Researcher: What surface does this antibody Fv cover, and what are the starting sequences?

Modeller: It covers helices and adjoining loops of a HEPN domain-containing protein from Cyanophyceae. Every structure and binding outcome here is computed, not measured.

Target: MDKAKRTLVQFWLKKSQRDLTAAQKLAQELPDIAIYHCQQAAEKALKGFLVLHDTNPGDTHNINTLVRLASTFKPELAAVLKEAGYLSQYNQTYRYPMESTEDFNPTPGELKKADKLASDVYKNVIDSLPADITGN

Starting design: VH: QVQLVESGGGVVQPGRSLRLSCAASGFTFSDYQMHWVRQAPGKGLEWVALIGFDGGNKYYSDSVKGRFTISRDNSKNTLYLQLKSLRPDDTAVYYCVGRNFSFDEKGLYHWGQGTLVTVSS VL: DIQMTQSPSSLSASIGDRVTITCRASRHIDNDLNWYQHKPGRAPKLLIYEASMLAAGVPSRFSGSGSGTDFTFTISSLQPEDFATYYCQQNGLKGAAFGGGTKVDIK

Co-folded model of the target and the binder:
């Protein structure tokens, strides 16, 4: 494996973990931003996995699309991450001002679910990568 | 087997209120985001409202904001829509819809058969 | 609210024809677009999800394509049971939006 590719995969995983940390730190004061970071953590972890497998997912932010692609290389991911698509709704790349002034304010239950799903994606991606990438 | 059964529709005068119910069975109701969708006679489908799985997050179309209230009771597997200040253009068949986010599920959306609300003087 | 512009509003076609329906979102929506078939007196039926994924049990003559703002739905060879109204639908965090619908009638 090219050392530049290994470094790029590790960079995606690092950014994913930083998103998980951001979500935890923001959970009480900025839950809408915290839950967005949960989606970003899952997206980045899966994109890092796909970089290892020379697969370009395009511009998608849809978690189920990313899990489907990843499962072509590791079929077990389809089953263990079957609920991760719930996170897709928290992607805010459609960041044009809404005509509505109504804010999204996730409940503690919504945020707890999103945190668990994002953490599960990160963990299962890490567990699916070679030890020379993860340092395990 | 998945079922969503709407009830509470009927004929009412403008300015009056109705409460619609949707009884759910055959799936874990508390895992689902729930919606109301309506279709006026001769018109297309119009999204009305959604409610998050735990009942906290509620959003409404502009056409019903301030007049309709969505709610759910997860202990009774029931979704509700309180329709207040009804207008003739609220006349429609109202559908209960459950949204599933599971990767490999069949039928990402479960639809009821609808209940008719007629608002006329 | 996101606006979904669907065209045409109606079309007439014969059995065996190729039918194409388009849908345009007012904002970039990635691949978060569904296609439904709706027949009078029945609940809408999901045909396509994530712009291009065929729902379970749906015949392969139905297909979808596109991403971002422009989406296409195709019936490759129209069958008698395909005369219906078809809707695109986008799901967002704070709501959903349907296209205006396309009524497919027998010529």
């Amino acid at each position: 494996m090219d050392k530049a590719k290994r470094t790029l995969v590790q960079f995606w995983l690092k950014k994913s973990q930083r998103d998980l940390t951001a979500a935890q730190k923001l959970a009480q004061e900025l839950p809408d931003i915290a839950i967005y970071h949960c989606q970003q953590a899952a997206e980045k972890a899966l994109k890092g996995f796909l970089v290892l497998h020379d697969t370009n997912p395009g511009d998608t932010h849809n978690i189920n699309t990313l899990v489907r692609l990843a499962s072509t290389f590791k079929p077990e991911l389809a089953a263990v991450l079957k609920e991760a698509g719930y996170l897709s709704q928290y992607n805010q790349t459609y960041r044009y001002p809404m005509e509505s002034t109504e804010d999204f304010n996730p409940t503690p239950g919504e945020l707890k679910k999103a945190d668990k799903l994002a953490s599960d994606v990160y963990k299962n991606v890490i567990d699916s990568l070679p030890a020379d990438i993860t340092g395990n | 087997q998945v079922q969503l059964v709407e009830s509470g529709g009927g004929v009412v005068q403008p300015g009056r209120s109705l409460r619609l119910s949707c009884a759910a069975s055959g799936f874990t109701f508390s895992d689902y985001q729930m919606h109301w969708v309506r279709q006026a006679p001769g018109k297309g489908l119009e999204w009305v409202a959604l409610i998050g799985f735990d009942g906290g997050n509620k959003y409404y179309s502009d056409s019903v904001k301030g007049r309709f209230t969505i709610s759910r009771d997860n202990s009774k597997n029931t979704l509700y829509l309180q329709l207040k200040s009804l207008r003739p253009d609220d006349t429609a068949v109202y559908y209960c819809v459950g949204r599933n986010f599971s990767f490999d599920e069949k039928g990402l959306y479960h639809w009821g058969q609808g209940t008719l609300v007629t608002v006329s003087s | 609210d996101i606006q979904m512009t669907q065209s045409p509003s109606s079309l007439s076609a014969s059995i065996g024809d190729r039918v194409t329906i388009t849908c345009r979102a007012s904002r970039h929506i990635d691949n978060d677009l569904n296609w439904y078939q709706h027949k009078p007196g029945r609940a809408p039926k999901l045909l396509i999800y994530e712009a291009s994924m065929l729902a379970a049990g749906v015949p392969s003559r139905f297909s979808g394509s596109g991403s971002g703002t422009d989406f296409t739905f195709t019936i490759s060879s129209l069958q008698p049971e395909d005369f219906a109204t078809y809707y695109c639908q986008q799901n967002g965090l704070k709501g959903a939006a349907f296209g205006g619908g396309t009524k497919v009638d027998i010529k």

Numbering is sequential along each chain. HC and LC mark the binder's heavy and light chains; residues without either label are the target's.

Researcher: Does HC D54E, in CDR-H2, give stronger binding than the starting design?

Modeller: Yes, predicted binding is stronger, making this the incumbent. HC Asp54 hydrogen-bonds to Thr107 but sits near the like-charged Glu110. Glutamate keeps that bond, packs against Gly109 and Glu110, and adds a backbone hydrogen bond to Glu110. Its extra reach may seat the loop better, since HC Gly56 and HC Lys58 also gain backbone bonds.

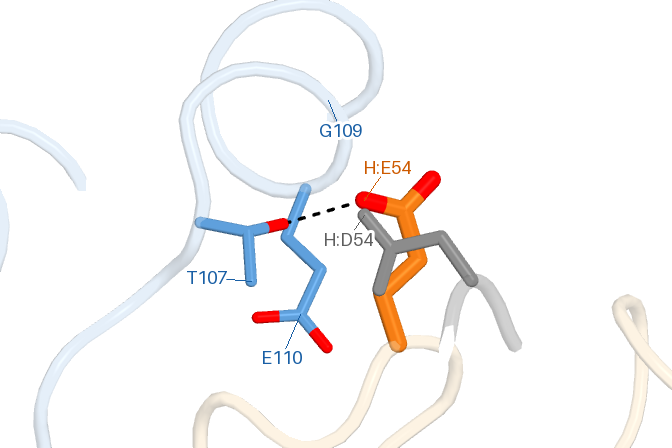
HC D54E beside Thr107, Gly109 and Glu110, with the old side chain gray, the new one orange and target residues blue. Only one of the repeated predictions is pictured each time, with dashes for its possible hydrogen bonds; some don't hold up in repeat predictions, and the text doesn't count them.

Researcher: Does LC R27Y+D30R+L93Y loosen the hold?

Modeller: Yes, the predicted hold is far weaker. In the incumbent, LC Arg27 pairs with Glu99, LC Asp30 grazes His61 and its neighbours, and LC Leu93 rests against Tyr94. The variant cannot be placed reliably, so no single mutation can be blamed.

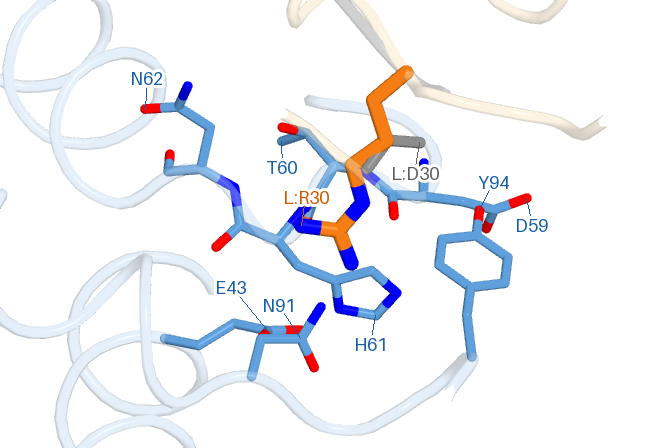
LC D30R, overlaid on the earlier pose, near Asp59, Thr60, His61 and Tyr94.

Researcher: Does the binder bind better with HC F103Y, in CDR-H3?

Modeller: No, about the same in the prediction, so the incumbent stays. Both rings lie against Asn64, Val67, Arg68, Ala78 and Lys82, with a backbone bond to Lys82. The added hydroxyl finds no evident partner.

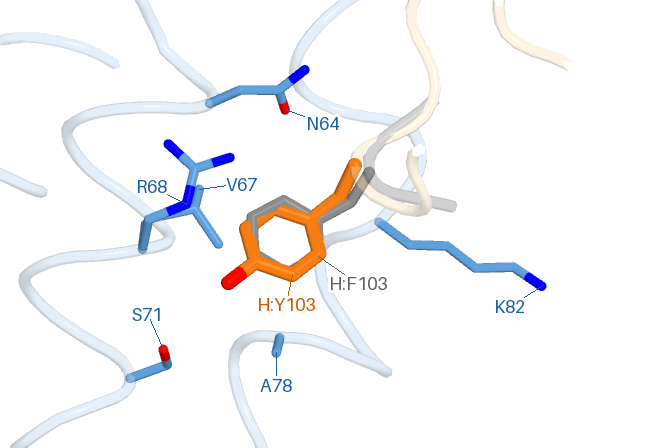
HC F103Y among Asn64, Val67, Arg68, Ala78 and Lys82.

Researcher: Does HC F103L strengthen binding?

Modeller: Yes, stronger binding is predicted, and this becomes the incumbent. Leucine keeps the same packing partners and backbone bond, so the contacts don't explain the gain. A smaller, branched side chain may simply fit better between these helices.

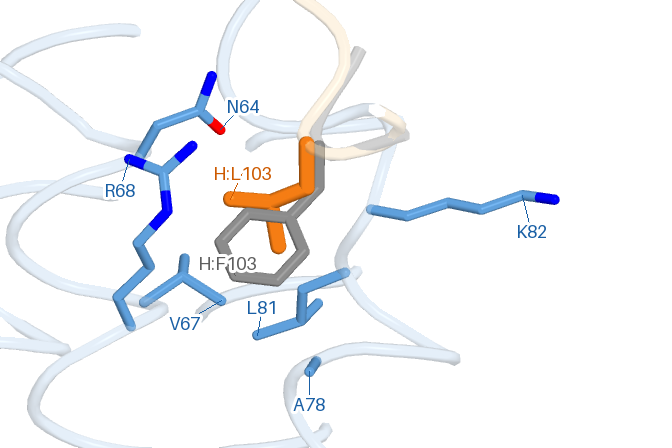
HC F103L among Val67, Arg68, Ala78, Leu81 and Lys82.

Researcher: Does HC G52R+F101Y with LC D32N reduce the hold?

Modeller: Yes, the modelled hold is reduced. HC Gly52 hardly reaches Glu110, whereas arginine salt-bridges to it, hydrogen-bonds to Gln89 and Tyr90, and touches Phe104. LC Asn32 makes a new bond to Gln92. However, HC Tyr101 loses phenylalanine's contact with Gly85, the pose shifts, and HC Glu54 loses its backbone bond to Glu110. The new contacts apparently don't offset that disturbance.

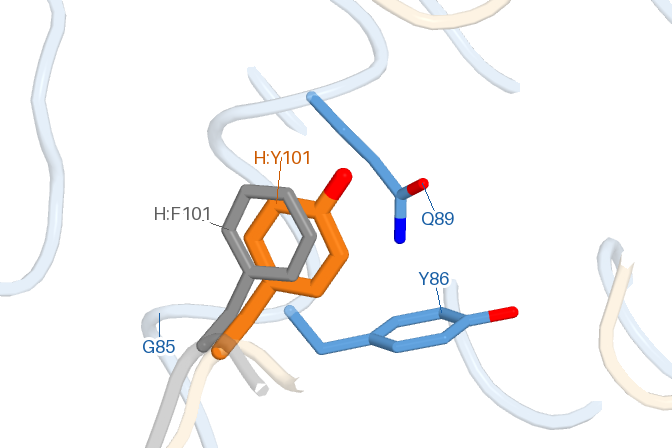
HC F101Y beside Gly85, Tyr86 and Gln89.

Researcher: Is binding better with HC E54S?

Modeller: No, it is predicted to be far worse. Serine touches Glu110 but loses glutamate's hydrogen bonds, and the backbone bonds from HC Gly56 and HC Lys58 go too. Aspartate and glutamate both reach Thr107; serine is probably too short to anchor the loop there.

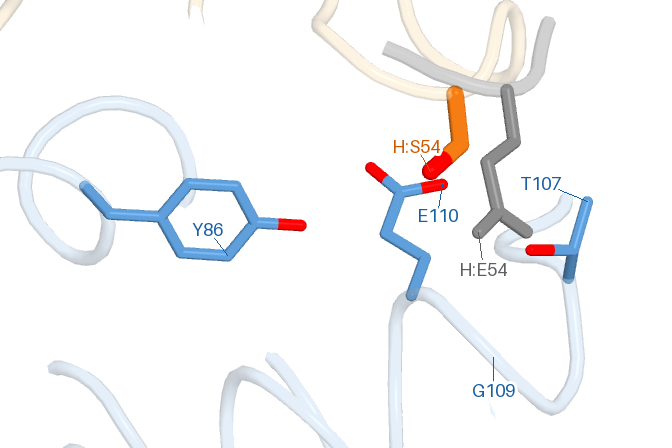
HC E54S near Thr107, Gly109 and Glu110.

Researcher: Does HC G52R alone bring stronger binding?

Modeller: No, predicted binding matches the incumbent, which stays. Arginine again bonds to Gln89, Tyr90 and Glu110, while HC Glu54 loses its contacts with Gly109 and Glu110, plausibly an even trade. The earlier triple's decline therefore seems to involve its other mutations.

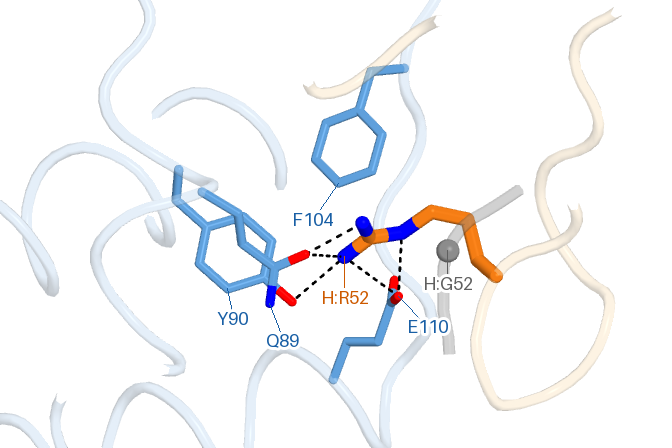
HC G52R among Gln89, Tyr90, Phe104 and Glu110.

Researcher: Does LC A96S, in CDR-L3, weaken the hold?

Modeller: No, the computed hold is essentially unaffected, and alanine stays. Neither residue makes lasting contact with the target. A hydrogen bond appears between LC Asp30 and Thr60, without evident benefit.

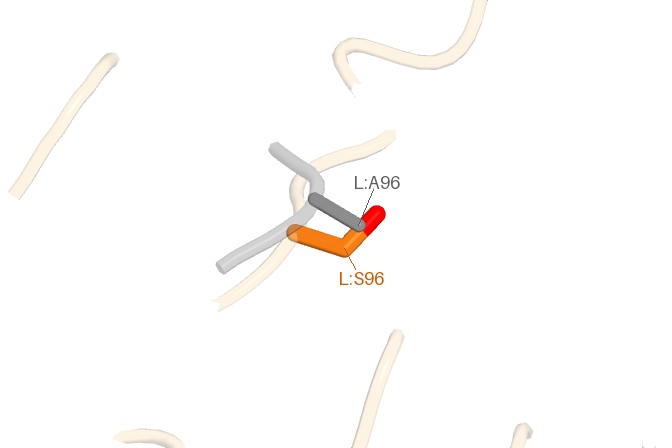
LC A96S, with no target residue close enough to draw.

Researcher: Does the binder do better with HC L103E?

Modeller: No, far worse by prediction. Leucine nestles against Val67 and Ala78; with glutamate, no dependable pose emerges. Although Arg68 and Lys82 are positively charged, their side chains also offer hydrocarbon surface. This site accepts leucine, phenylalanine and tyrosine, so burying a charge is the likely problem.

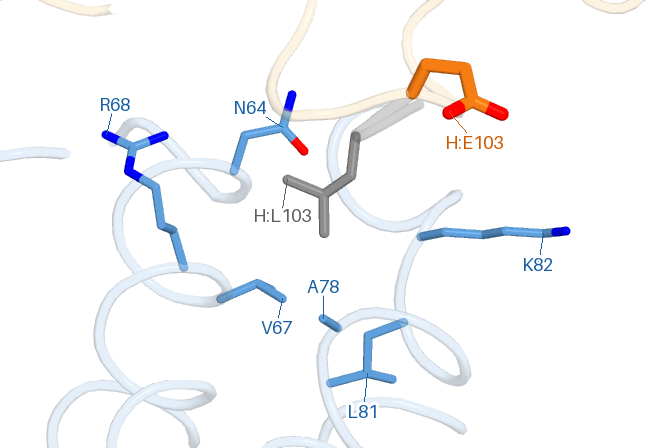
HC L103E among Val67, Arg68, Ala78, Leu81 and Lys82.

Researcher: Does HC G52R+F53E+G56V produce stronger binding?

Modeller: Yes, stronger binding is expected, and all three enter the incumbent. HC Arg52 bonds to Gln89, Tyr90 and Glu110 and lies against Phe104. HC Val56 exchanges glycine's backbone bonds to Asn105 and Glu110 for packing on Thr107, while HC Asn57 bonds to the Asn105 backbone. HC Glu53 gives up phenylalanine's contacts with Tyr86 and Gln89 and, like HC Glu54, sits near the like-charged Glu110, which arginine may offset. Arginine alone is neutral, so the gain seems to need one or both companions.

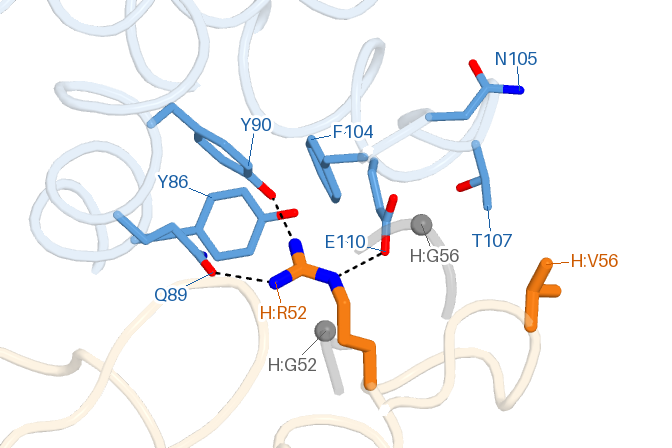
HC G52R+G56V near Gln89, Tyr90, Phe104, Thr107 and Glu110.

Researcher: Does HC E54L+N57G+S102I reduce the hold?

Modeller: Yes, the predicted hold drops sharply. HC Leu54 and HC Gly57 lose steady contact with the target, removing the bonds to Thr107 and Asn105. In CDR-H3, HC Ile102 packs against Glu83, which serine only brushes. Losing those polar anchors is a plausible cause, though the mutations aren't separated.

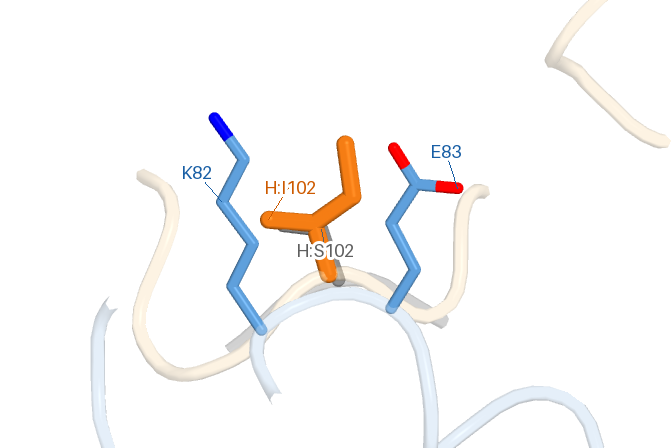
HC S102I beside Lys82 and Glu83.

Researcher: Is binding better with LC R27L, in CDR-L1?

Modeller: No, about the same as modelled, so arginine stays. In this incumbent it only skims Met98 and Glu99. Leucine packs against Met98, but that contact seems too peripheral to matter.

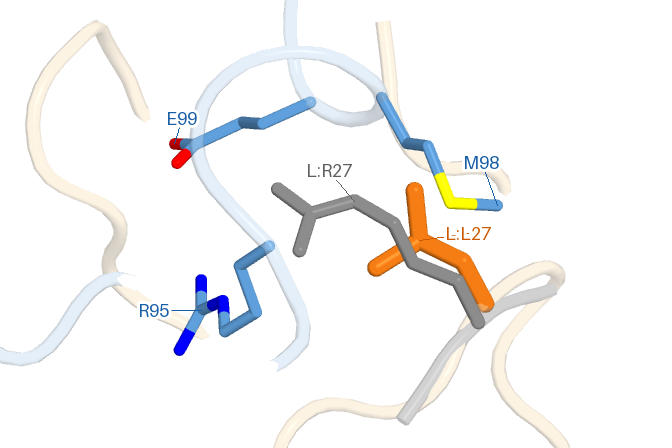
LC R27L near Arg95, Met98 and Glu99.

Researcher: Does HC R52W bring stronger binding?

Modeller: No, predicted binding weakens greatly. Tryptophan packs against Gln89, Tyr90 and Phe104 but loses arginine's hydrogen bonds and salt bridge. Glycine is tolerated in earlier designs, so missing bonds may not be the whole reason. The ring may be too bulky, or the positive charge may matter more now that HC Glu53 is near Glu110.

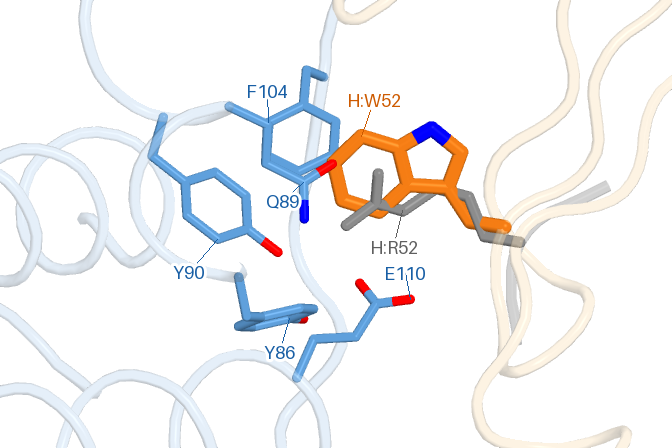
HC R52W among Gln89, Tyr90, Phe104 and Glu110.

Researcher: Does LC D30N loosen the hold?

Modeller: No, the predicted hold is about unchanged, and aspartate stays. Asparagine turns a glancing touch on His61 into packing and hydrogen-bonds to Asn91. Meanwhile, LC Glu50 loses its bond to Thr65, which may cancel the gain.

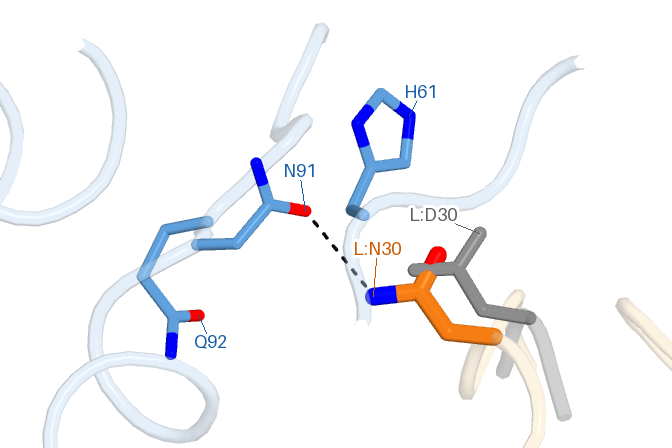
LC D30N near His61, Asn91 and Gln92.

Researcher: Which design is best overall?

Modeller: The one carrying HC G52R+F53E+D54E+G56V+F103L, with LC unchanged. It is predicted to bind far better than the start, with a confidently modelled interface.

Final design: VH: QVQLVESGGGVVQPGRSLRLSCAASGFTFSDYQMHWVRQAPGKGLEWVALIREEGVNKYYSDSVKGRFTISRDNSKNTLYLQLKSLRPDDTAVYYCVGRNFSLDEKGLYHWGQGTLVTVSS VL: DIQMTQSPSSLSASIGDRVTITCRASRHIDNDLNWYQHKPGRAPKLLIYEASMLAAGVPSRFSGSGSGTDFTFTISSLQPEDFATYYCQQNGLKGAAFGGGTKVDIK

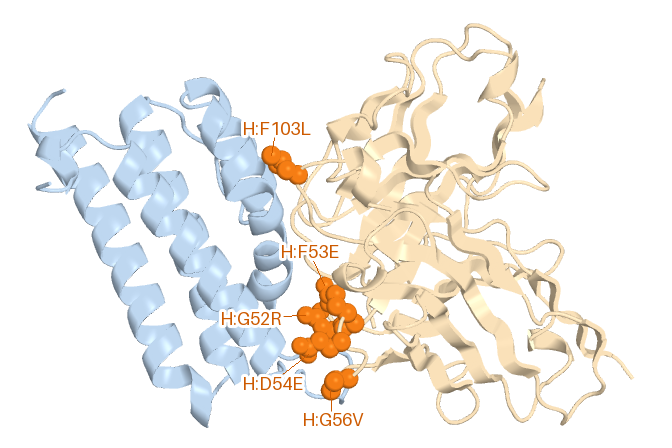
The whole final complex, with the target pale blue, the binder pale orange and side chains that differ from the start as orange spheres.

Researcher: What does this target want from a binder?

Modeller: The predictions favor a hydrophobic side chain at HC 103 against Val67 and Ala78, with leucine ahead of the aromatics. In CDR-H2, they favor HC Glu54 reaching Thr107 and, alongside HC Glu53 and HC Val56, HC Arg52 linking Gln89, Tyr90 and Glu110.

The best design also keeps HC Asn57 bonded to Asn105, HC Phe101 against Gly85, Tyr86 and Gln89, and LC Leu93 against Tyr90 and Phe104, though none is tested alone. LC Glu50 pairs with Arg68.

The predictions argue against glutamate at HC 103, tryptophan at HC 52, and losing the bond from HC 54 to Thr107. The single mutations at LC 27, 30 and 96 make little difference.